The target is a SiaC family regulatory phosphoprotein domain-containing protein from a Cyclobacteriaceae bacterium.

Target sequence: MENVFIKGTDRTAEIDFDFDKGILSISGRSIPENPTCFYENLESLIISYAKAPQPKTIIKVNLEYFNTSSSKCLVDLFKEFEKIHSSKSEVLVEWYYEQDDEEIKDSGEDYKDIVDIPFEIKLLT

Starting minibinder sequence: MITMEELKRRYKAGSELALIMILFYRRFPEFADEVLEEVENGDYTEEEAIELAEEYAEEYKRKYYQ

Folding the sequences together gives this model.
Amino acid sequence: MENVFIKGTDRTAEIDFDFDKGILSISGRSIPENPTCFYENLESLIISYAKAPQPKTIIKVNLEYFNTSSSKCLVDLFKEFEKIHSSKSEVLVEWYYEQDDEEIKDSGEDYKDIVDIPFEIKLLT
Amino acid sequence: MITMEELKRRYKAGSELALIMILFYRRFPEFADEVLEEVENGDYTEEEAIELAEEYAEEYKRKYYQ
Repeated sequence: MENVFIKGTDRTAEIDFDFDKGILSISGRSIPENPTCFYENLESLIISYAKAPQPKTIIKVNLEYFNTSSSKCLVDLFKEFEKIHSSKSEVLVEWYYEQDDEEIKDSGEDYKDIVDIPFEIKLLT
Repeated sequence: MITMEELKRRYKAGSELALIMILFYRRFPEFADEVLEEVENGDYTEEEAIELAEEYAEEYKRKYYQ
């Protein structure tokens, strides 16, 4: 599979999926007008990657803001990785937050509690 | 009244409403209790409660990030 880069907008996150390294980066702002359409495409890429994943997979999330519909879509994306964690790949989520952004930090802690993948909640430097 | 532990149980049993409550519960525990009580009493369907919770969460997030 070829690596995928989707440029972010003021409403949609930037996606950088490096299949060779097993690194998915999601950054920017996520308030898509059609969240089902946007995240279904990413989910399809994840499903394709999951057929032959790298031994280690890192999901880097660096969102300044995301709406509730994006929150639900992120759970679905994490659950696709949950399916391969330990069995086919060692999956880690790196959840980044800016200093003083307790809402983003707390959101990462919430995901950590509800999905069975290791999360590292990291301050952006 | 409702605890995060109970919300997680309901989520794992398939409740989408519970997922929404988990994602912002620590900020609005009284809201979660009110919405779930309305569903238990039959005043709202679970689908109606999900719509209300999503709208409230969106308003909160917008105010927080202003």

All structures and outcomes here are computed predictions, and none has been tested by experiment.

## Design 1: Tyr11Arg/Ile20Leu

Swapping Tyr11 in binder helix 1 and Ile20 in helix 2 is predicted to diminish binding relative to the template, the best design so far, which here is the starting sequence. In the template, Tyr11 grazes target Val75, Lys79 and Ile114, while Ile20 rests against target Lys72. The variant has no reliable pose. Arginine near target Lys79 may be repelled, but the two swaps cannot be judged separately.

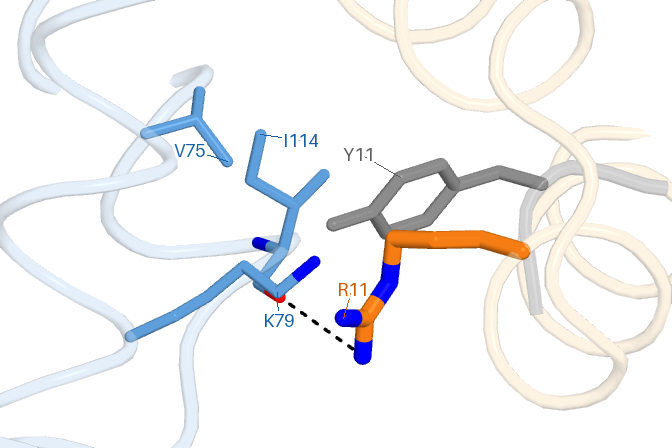
Tyr11Arg near target Val75, Lys79 and Ile114, with the old side chain in gray, the new one in orange and target residues in blue. Only one of the repeated predictions is pictured each time, with dashes for its possible hydrogen bonds; the text counts only contacts that most of the models share.

## Design 2: Phe24Asn

With Phe24Asn in helix 2, the modelled interaction gets much stronger. Neither side chain holds a steady contact with the target. Nearby, binder Leu23 gains packing on target Val75, while binder Ile20 leaves target Lys72. Removing the ring may let the helix settle differently, though the contacts do not account for so large a gain. This design becomes the template.

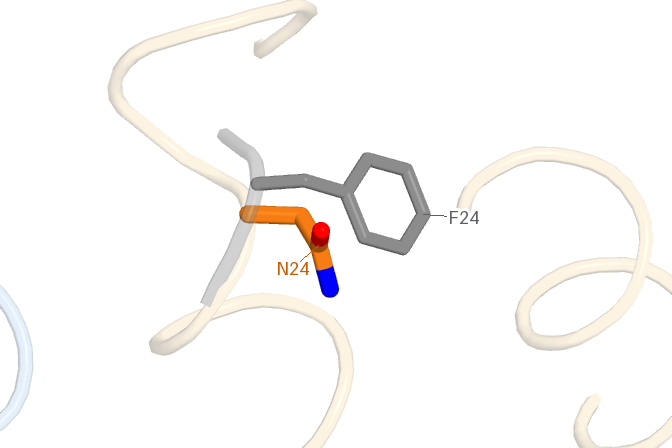
Phe24Asn, with no target residue close enough to be drawn.

## Design 3: Leu23Phe

Leu23Phe, in helix 2, comes out far behind in the prediction. Leucine fits against target Ser71, Val75 and Tyr111. Phenylalanine keeps these partners and adds target Asp110, but binder Arg27 and Glu58 lose hydrogen bonds to target Ser107 and the Thr68 backbone. The ring is probably too bulky, so being hydrophobic is not enough here.

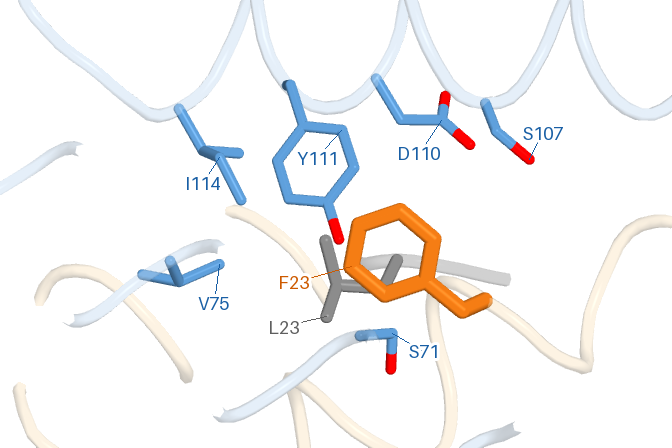
Leu23Phe among target Ser71, Val75, Asp110 and Tyr111.

## Design 4: Lys61Glu

Reversing the charge in helix 4 with Lys61Glu is predicted to be deleterious. Lysine lies against target Tyr65 and Glu103 and hydrogen bonds to the backbone of target Phe66. Glutamate turns to target Asn67 and Thr68, hydrogen bonding to the latter, and the pose shifts. A long, positive side chain seems better suited to reaching that backbone beside an acidic neighbor.

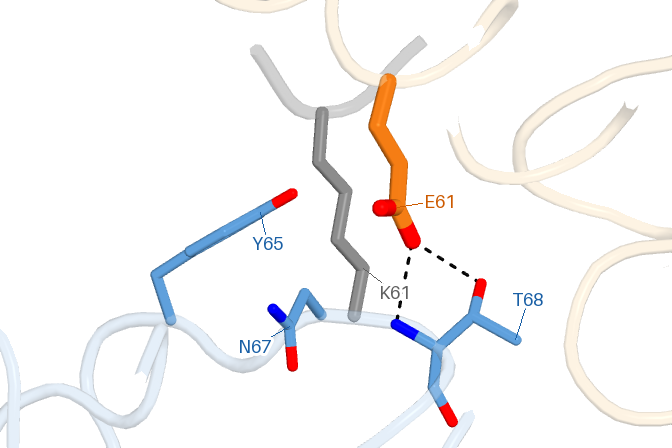
Lys61Glu near target Tyr65, Asn67 and Thr68, with the old binder laid onto the new pose.

## Design 5: Leu23Glu

The Leu23Glu design ranks far lower than the template. Glutamate still touches target Ser71 and makes a hydrogen bond to target Tyr111, but gives up leucine's packing on that ring and on target Val75. One hydrogen bond is probably poor payment for placing a charge in a partly nonpolar patch.

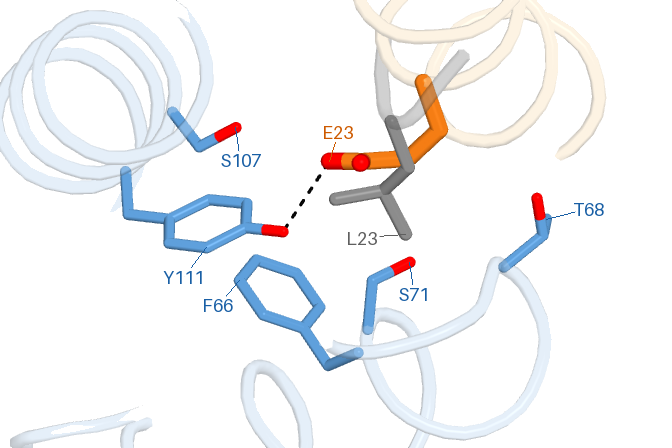
Leu23Glu near target Ser71 and Tyr111, with the old binder laid onto the new pose.

## Design 6: Lys8Val/Tyr64Asn

Lys8Val in helix 1, together with Tyr64Asn in helix 4, is predicted to diminish binding sharply. Lys8 packs on target Asp113 and hydrogen bonds to its backbone. Tyr64 lies against target Glu103 and bonds to the backbone of target Asp100 and Glu102. Neither shorter replacement keeps a steady contact, so two anchors vanish at once and their separate costs are unknown.

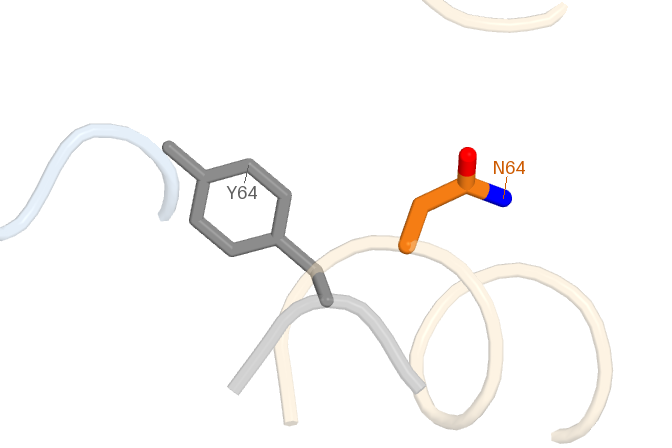
Tyr64Asn, with the old binder laid onto the new pose and no target residue close enough to be drawn.

## Design 7: Arg26His/Glu54Tyr

The modelled interaction gets much weaker with Arg26His in helix 2 and Glu54Tyr in helix 4. In the template, Arg26 forms salt bridges with target Asp110 and Asp113, and Glu54 forms one with target Lys72. The variant cannot be placed on the target with confidence. Both replacements are largely uncharged, so lost charge pairing on either helix could be responsible.

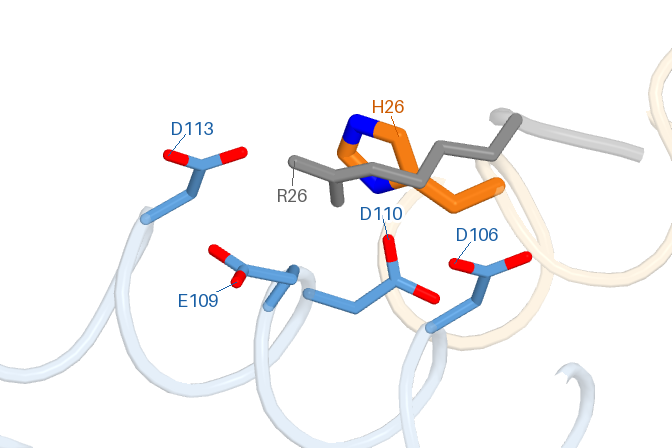
Arg26His beside target Asp106, Glu109, Asp110 and Asp113.

## Design 8: Lys61Ile

Lys61Ile is predicted to be strongly deleterious. Isoleucine only brushes target Thr68, losing lysine's packing on target Tyr65 and Glu103 and its bond to the Phe66 backbone. Like glutamate, it is shorter than lysine and has no side-chain amine to donate a hydrogen bond, which may explain why both fall short.

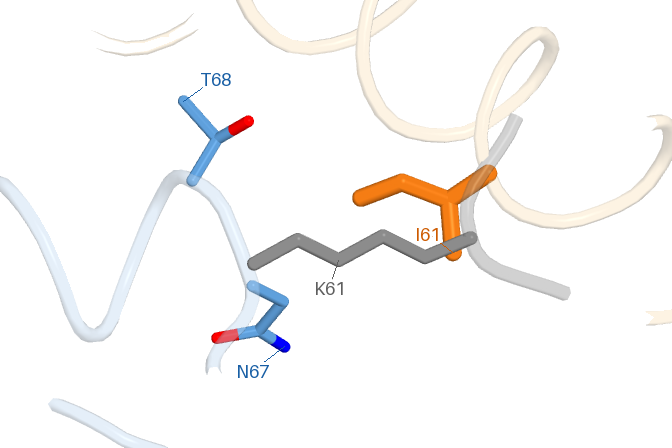
Lys61Ile near target Asn67 and Thr68, with the old binder laid onto the new pose.

## Design 9: Arg27Gln

Arg27Gln, in helix 2, comes out behind in the prediction. Arginine forms salt bridges with target Glu103 and Asp110 and a hydrogen bond with target Ser107, whereas glutamine merely rests on target Asp106. Binder Lys61 and Tyr64 also each lose a bond to the target backbone. A neutral amide appears unable to replace a positive group that engages several oxygens at once.

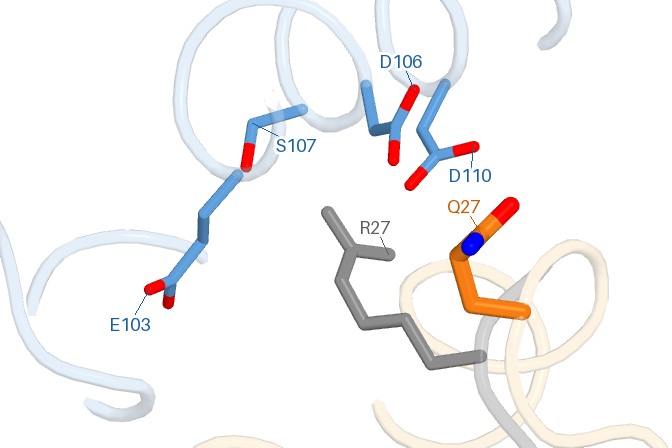
Arg27Gln among target Glu103, Asp106, Ser107 and Asp110.

## Design 10: Ile22Lys/Glu58Tyr

Combining Ile22Lys in helix 2 with Glu58Tyr in helix 4 ranks far lower. Lys22 keeps isoleucine's contact with target Ile114 and adds salt bridges to target Asp110 and Asp113, but binder Arg26 loses its own bridge to Asp113. Tyr58 has no lasting contact, whereas glutamate hydrogen bonds to both the side chain and backbone of target Thr68. The loss could reflect that missing anchor, competition between positive residues, or both.

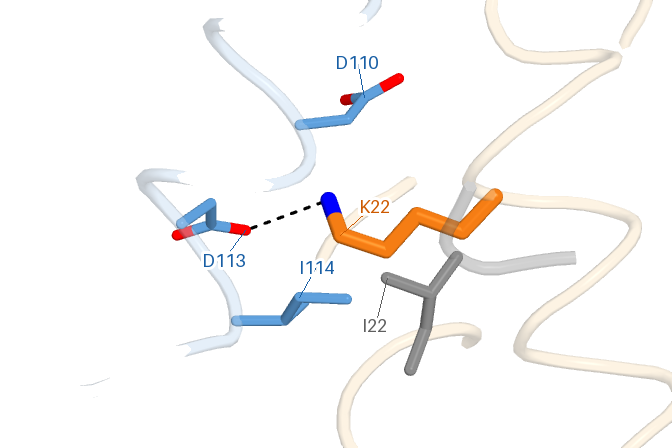
Ile22Lys beside target Asp110, Asp113 and Ile114.

## Design 11: Arg26Gln

On its own, Arg26Gln is predicted to diminish binding greatly. Arginine lies along target Asp106 and Glu109 while pairing with Asp110 and Asp113, and glutamine retains only a faint touch on Asp110. This acidic face of the target helix seems to need both arginine's reach and its charge.

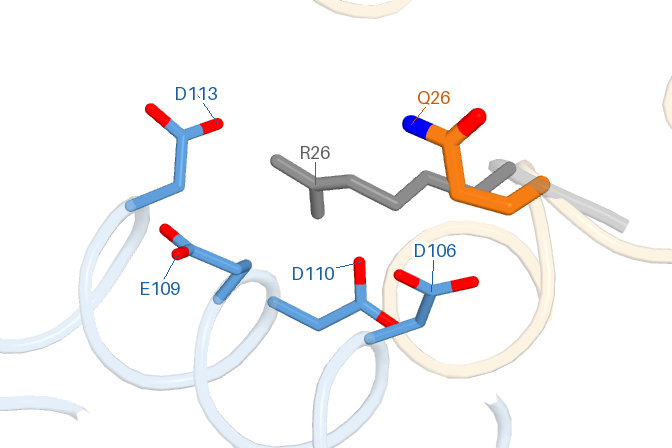
Arg26Gln facing target Asp106, Glu109, Asp110 and Asp113.

## Design 12: Glu54Leu/Tyr64Thr

With Glu54Leu/Tyr64Thr, both in helix 4, the modelled interaction gets weaker. Leu54 preserves packing on target Thr68 but cannot form glutamate's salt bridge to target Lys72. Thr64 appears too short to reach the target's Asp100 to Glu103 stretch, where tyrosine packs and hydrogen bonds. Either loss could contribute.

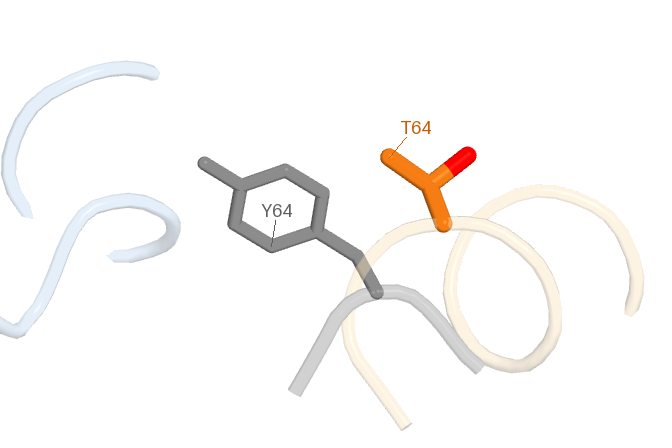
Tyr64Thr, with the old binder laid onto the new pose and no target residue close enough to be drawn.

## Design 13: Ala32Leu/Tyr44Leu

Ala32Leu in helix 3, paired with Tyr44Leu in a loop, is predicted to be beneficial. Neither position makes steady contact with the target before or after. Binder Ile20 returns to target Lys72, and binder Glu58 stops packing on target Asn67. These small changes leave the gain unexplained, though altered packing within the binder is one possibility. Both swaps enter the template.

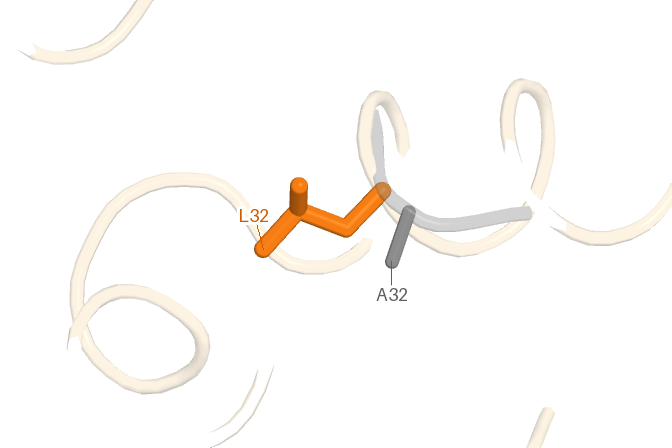
Ala32Leu, with no target residue close enough to be drawn.

## Design 14: Arg27His/Tyr60Lys

Arg27His in helix 2 with Tyr60Lys in helix 4 comes out far behind in the prediction. Histidine packs on and hydrogen bonds to target Glu103, but loses arginine's salt bridges and its bond to target Ser107. Lys60 loses tyrosine's light touch on target Glu103, and the pose shifts. This agrees with a need for arginine at position 27, although Tyr60Lys may share the cost.

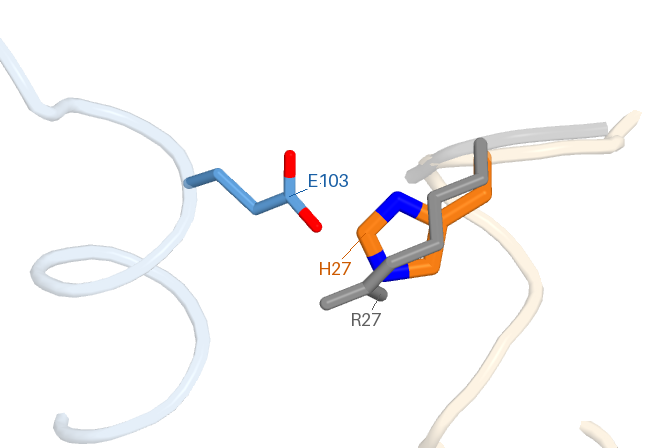
Arg27His beside target Glu103, with the old binder laid onto the new pose.

## Design 15: Leu23Asn/Arg26Tyr

The helix 2 pair Leu23Asn/Arg26Tyr is predicted to be highly deleterious. No dependable pose emerges. The swaps remove both the leucine that packs on target Val75 and Tyr111 and the arginine that pairs with target Asp110 and Asp113. Earlier single swaps show each position to be sensitive, so either change might be enough.

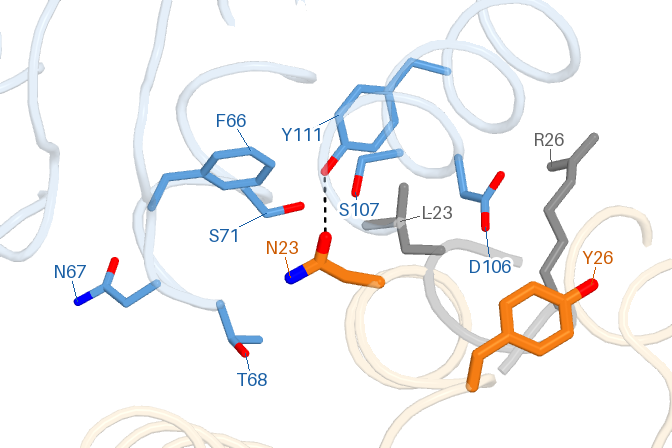
Leu23Asn/Arg26Tyr near target Ser71, Asp106, Ser107 and Tyr111.

## Design 16: Leu23Tyr/Tyr65Leu

Leu23Tyr in helix 2 plus Tyr65Leu in helix 4 ranks lower than the template. Tyr23 leaves target Val75 and Tyr111 for target Phe66, Asn67, Thr68 and Ser71, hydrogen bonding to the Phe66 backbone as the pose shifts. Binder Tyr65 packs on target Tyr65, Asp101 and Glu103 and hydrogen bonds to Asp101, while leucine only skims the target's Tyr65. Both swaps give up established contacts, and this design cannot separate their effects.

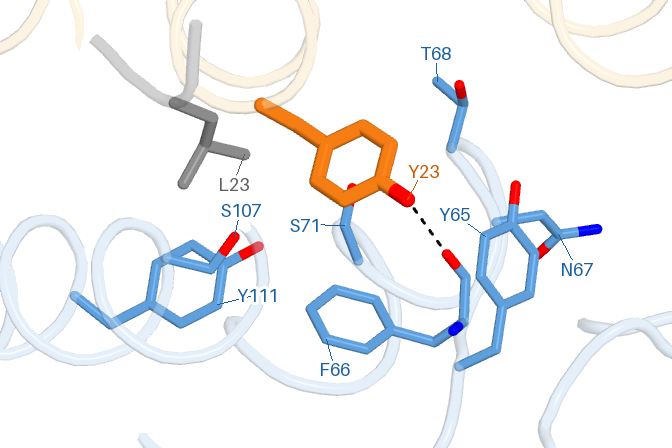
Leu23Tyr near target Phe66, Asn67, Thr68 and Ser71.

## Design 17: Ala57Ser/Tyr64Lys

The modelled interaction gets far weaker with Ala57Ser/Tyr64Lys in helix 4. Serine turns alanine's slight contact with target Thr68 into packing and a hydrogen bond. Lys64, however, hardly reaches target Glu103 and loses tyrosine's bond to the backbone of target Glu102. Positive charge seems no substitute for the ring and hydroxyl here, even beside acidic residues, though neither swap is tested alone.

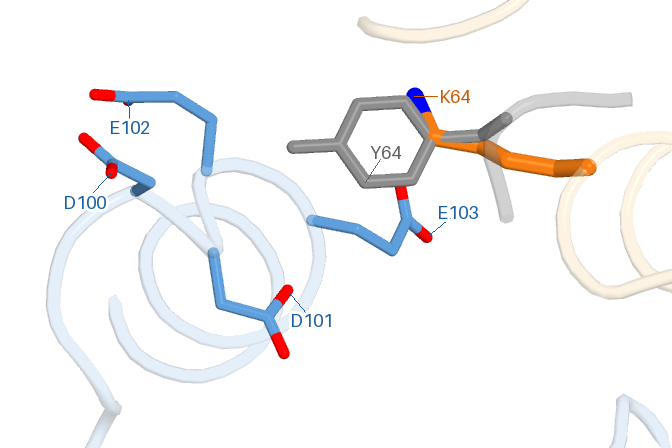
Tyr64Lys near target Asp100, Asp101, Glu102 and Glu103.

## Design 18: Leu23Tyr

Leu23Tyr alone is predicted to diminish binding. Tyrosine again trades target Val75 and Tyr111 for the Phe66 to Ser71 region, the pose shifts, and binder Arg26 loses its salt bridge to target Asp113. This swap is therefore sufficient for a loss like that of design 16, leaving the cost of Tyr65Leu uncertain. As with phenylalanine, the ring probably fits poorly in leucine's place.

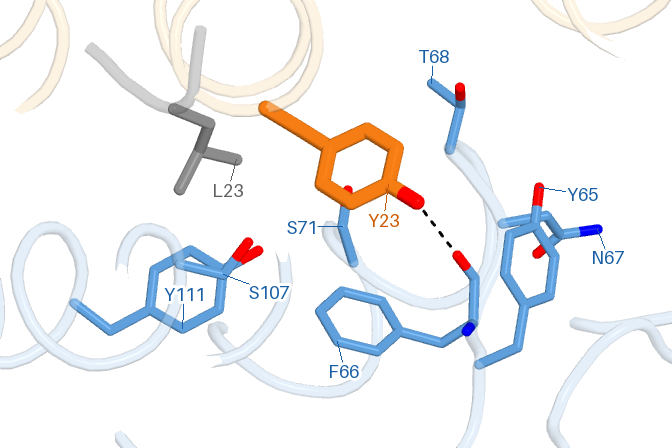
Leu23Tyr beside target Phe66, Asn67, Thr68, Ser71 and Tyr111.

## Design 19: Lys12Glu/Asp33Asn

Lys12Glu in helix 1 with Asp33Asn in helix 3 is predicted to boost binding. Lys12 has no stable partner, but glutamate forms a salt bridge with target Lys79. Binder Tyr11 now packs on that lysine too, and binder Lys8 gains contact with target Ile114. Position 33 makes no steady contact in either form. The new charge pair is a plausible cause, although Asp33Asn may contribute, and both swaps are kept.

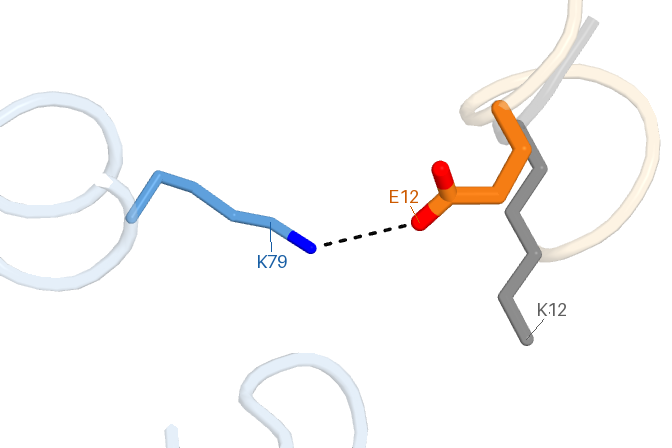
Lys12Glu beside target Lys79.

## What the target wants

Design 19 is the best overall. It carries Lys12Glu/Phe24Asn/Ala32Leu/Asp33Asn/Tyr44Leu, ranks far higher than the start and has a confidently predicted interface.

Final sequence: MITMEELKRRYEAGSELALIMILNYRRFPEFLNEVLEEVENGDLTEEEAIELAEEYAEEYKRKYYQ

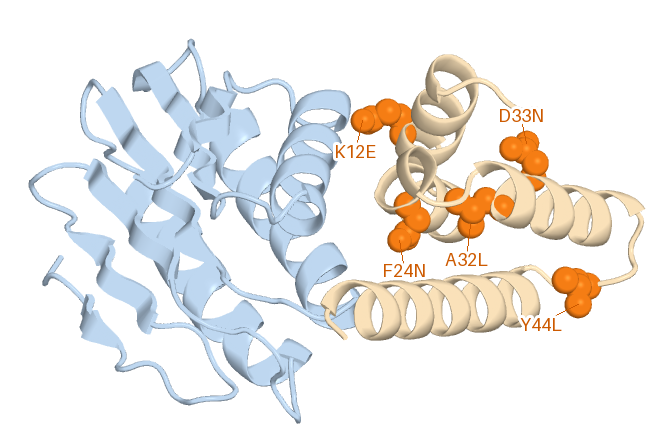
The final complex, with the target in pale blue, the binder in pale orange and side chains that differ from the start as orange spheres.

On binder helix 2, the predictions favor a compact nonpolar side chain at position 23, where leucine meets target Ser71, Val75 and Tyr111 and outranks both aromatic and polar replacements. Binder Leu19, Ile20 and Ile22 extend this packing. Arginines are preferred at 26 and 27, facing the target's acidic surface from Glu103 to Asp113, which binder Lys8 also reaches. The target's basic side is met by acids, with binder Glu16 and Glu54 at Lys72 and binder Glu12 at Lys79.

On helix 4, the predictions favor lysine at 61 for the target's Phe66 backbone. Binder Glu58 bonds to target Thr68, and binder Tyr64 and Tyr65 cover the target's Asp100 to Glu103 stretch. These three appear worth keeping, though they are only ever swapped alongside other residues.

The predictions weigh against rings or polar groups at 23, shorter or neutral replacements at 26, 27 and 61, and new contacts gained at the expense of existing ones. They favor preserving these anchors and varying positions with no steady target contact, as every retained swap does, most notably asparagine in place of phenylalanine at 24.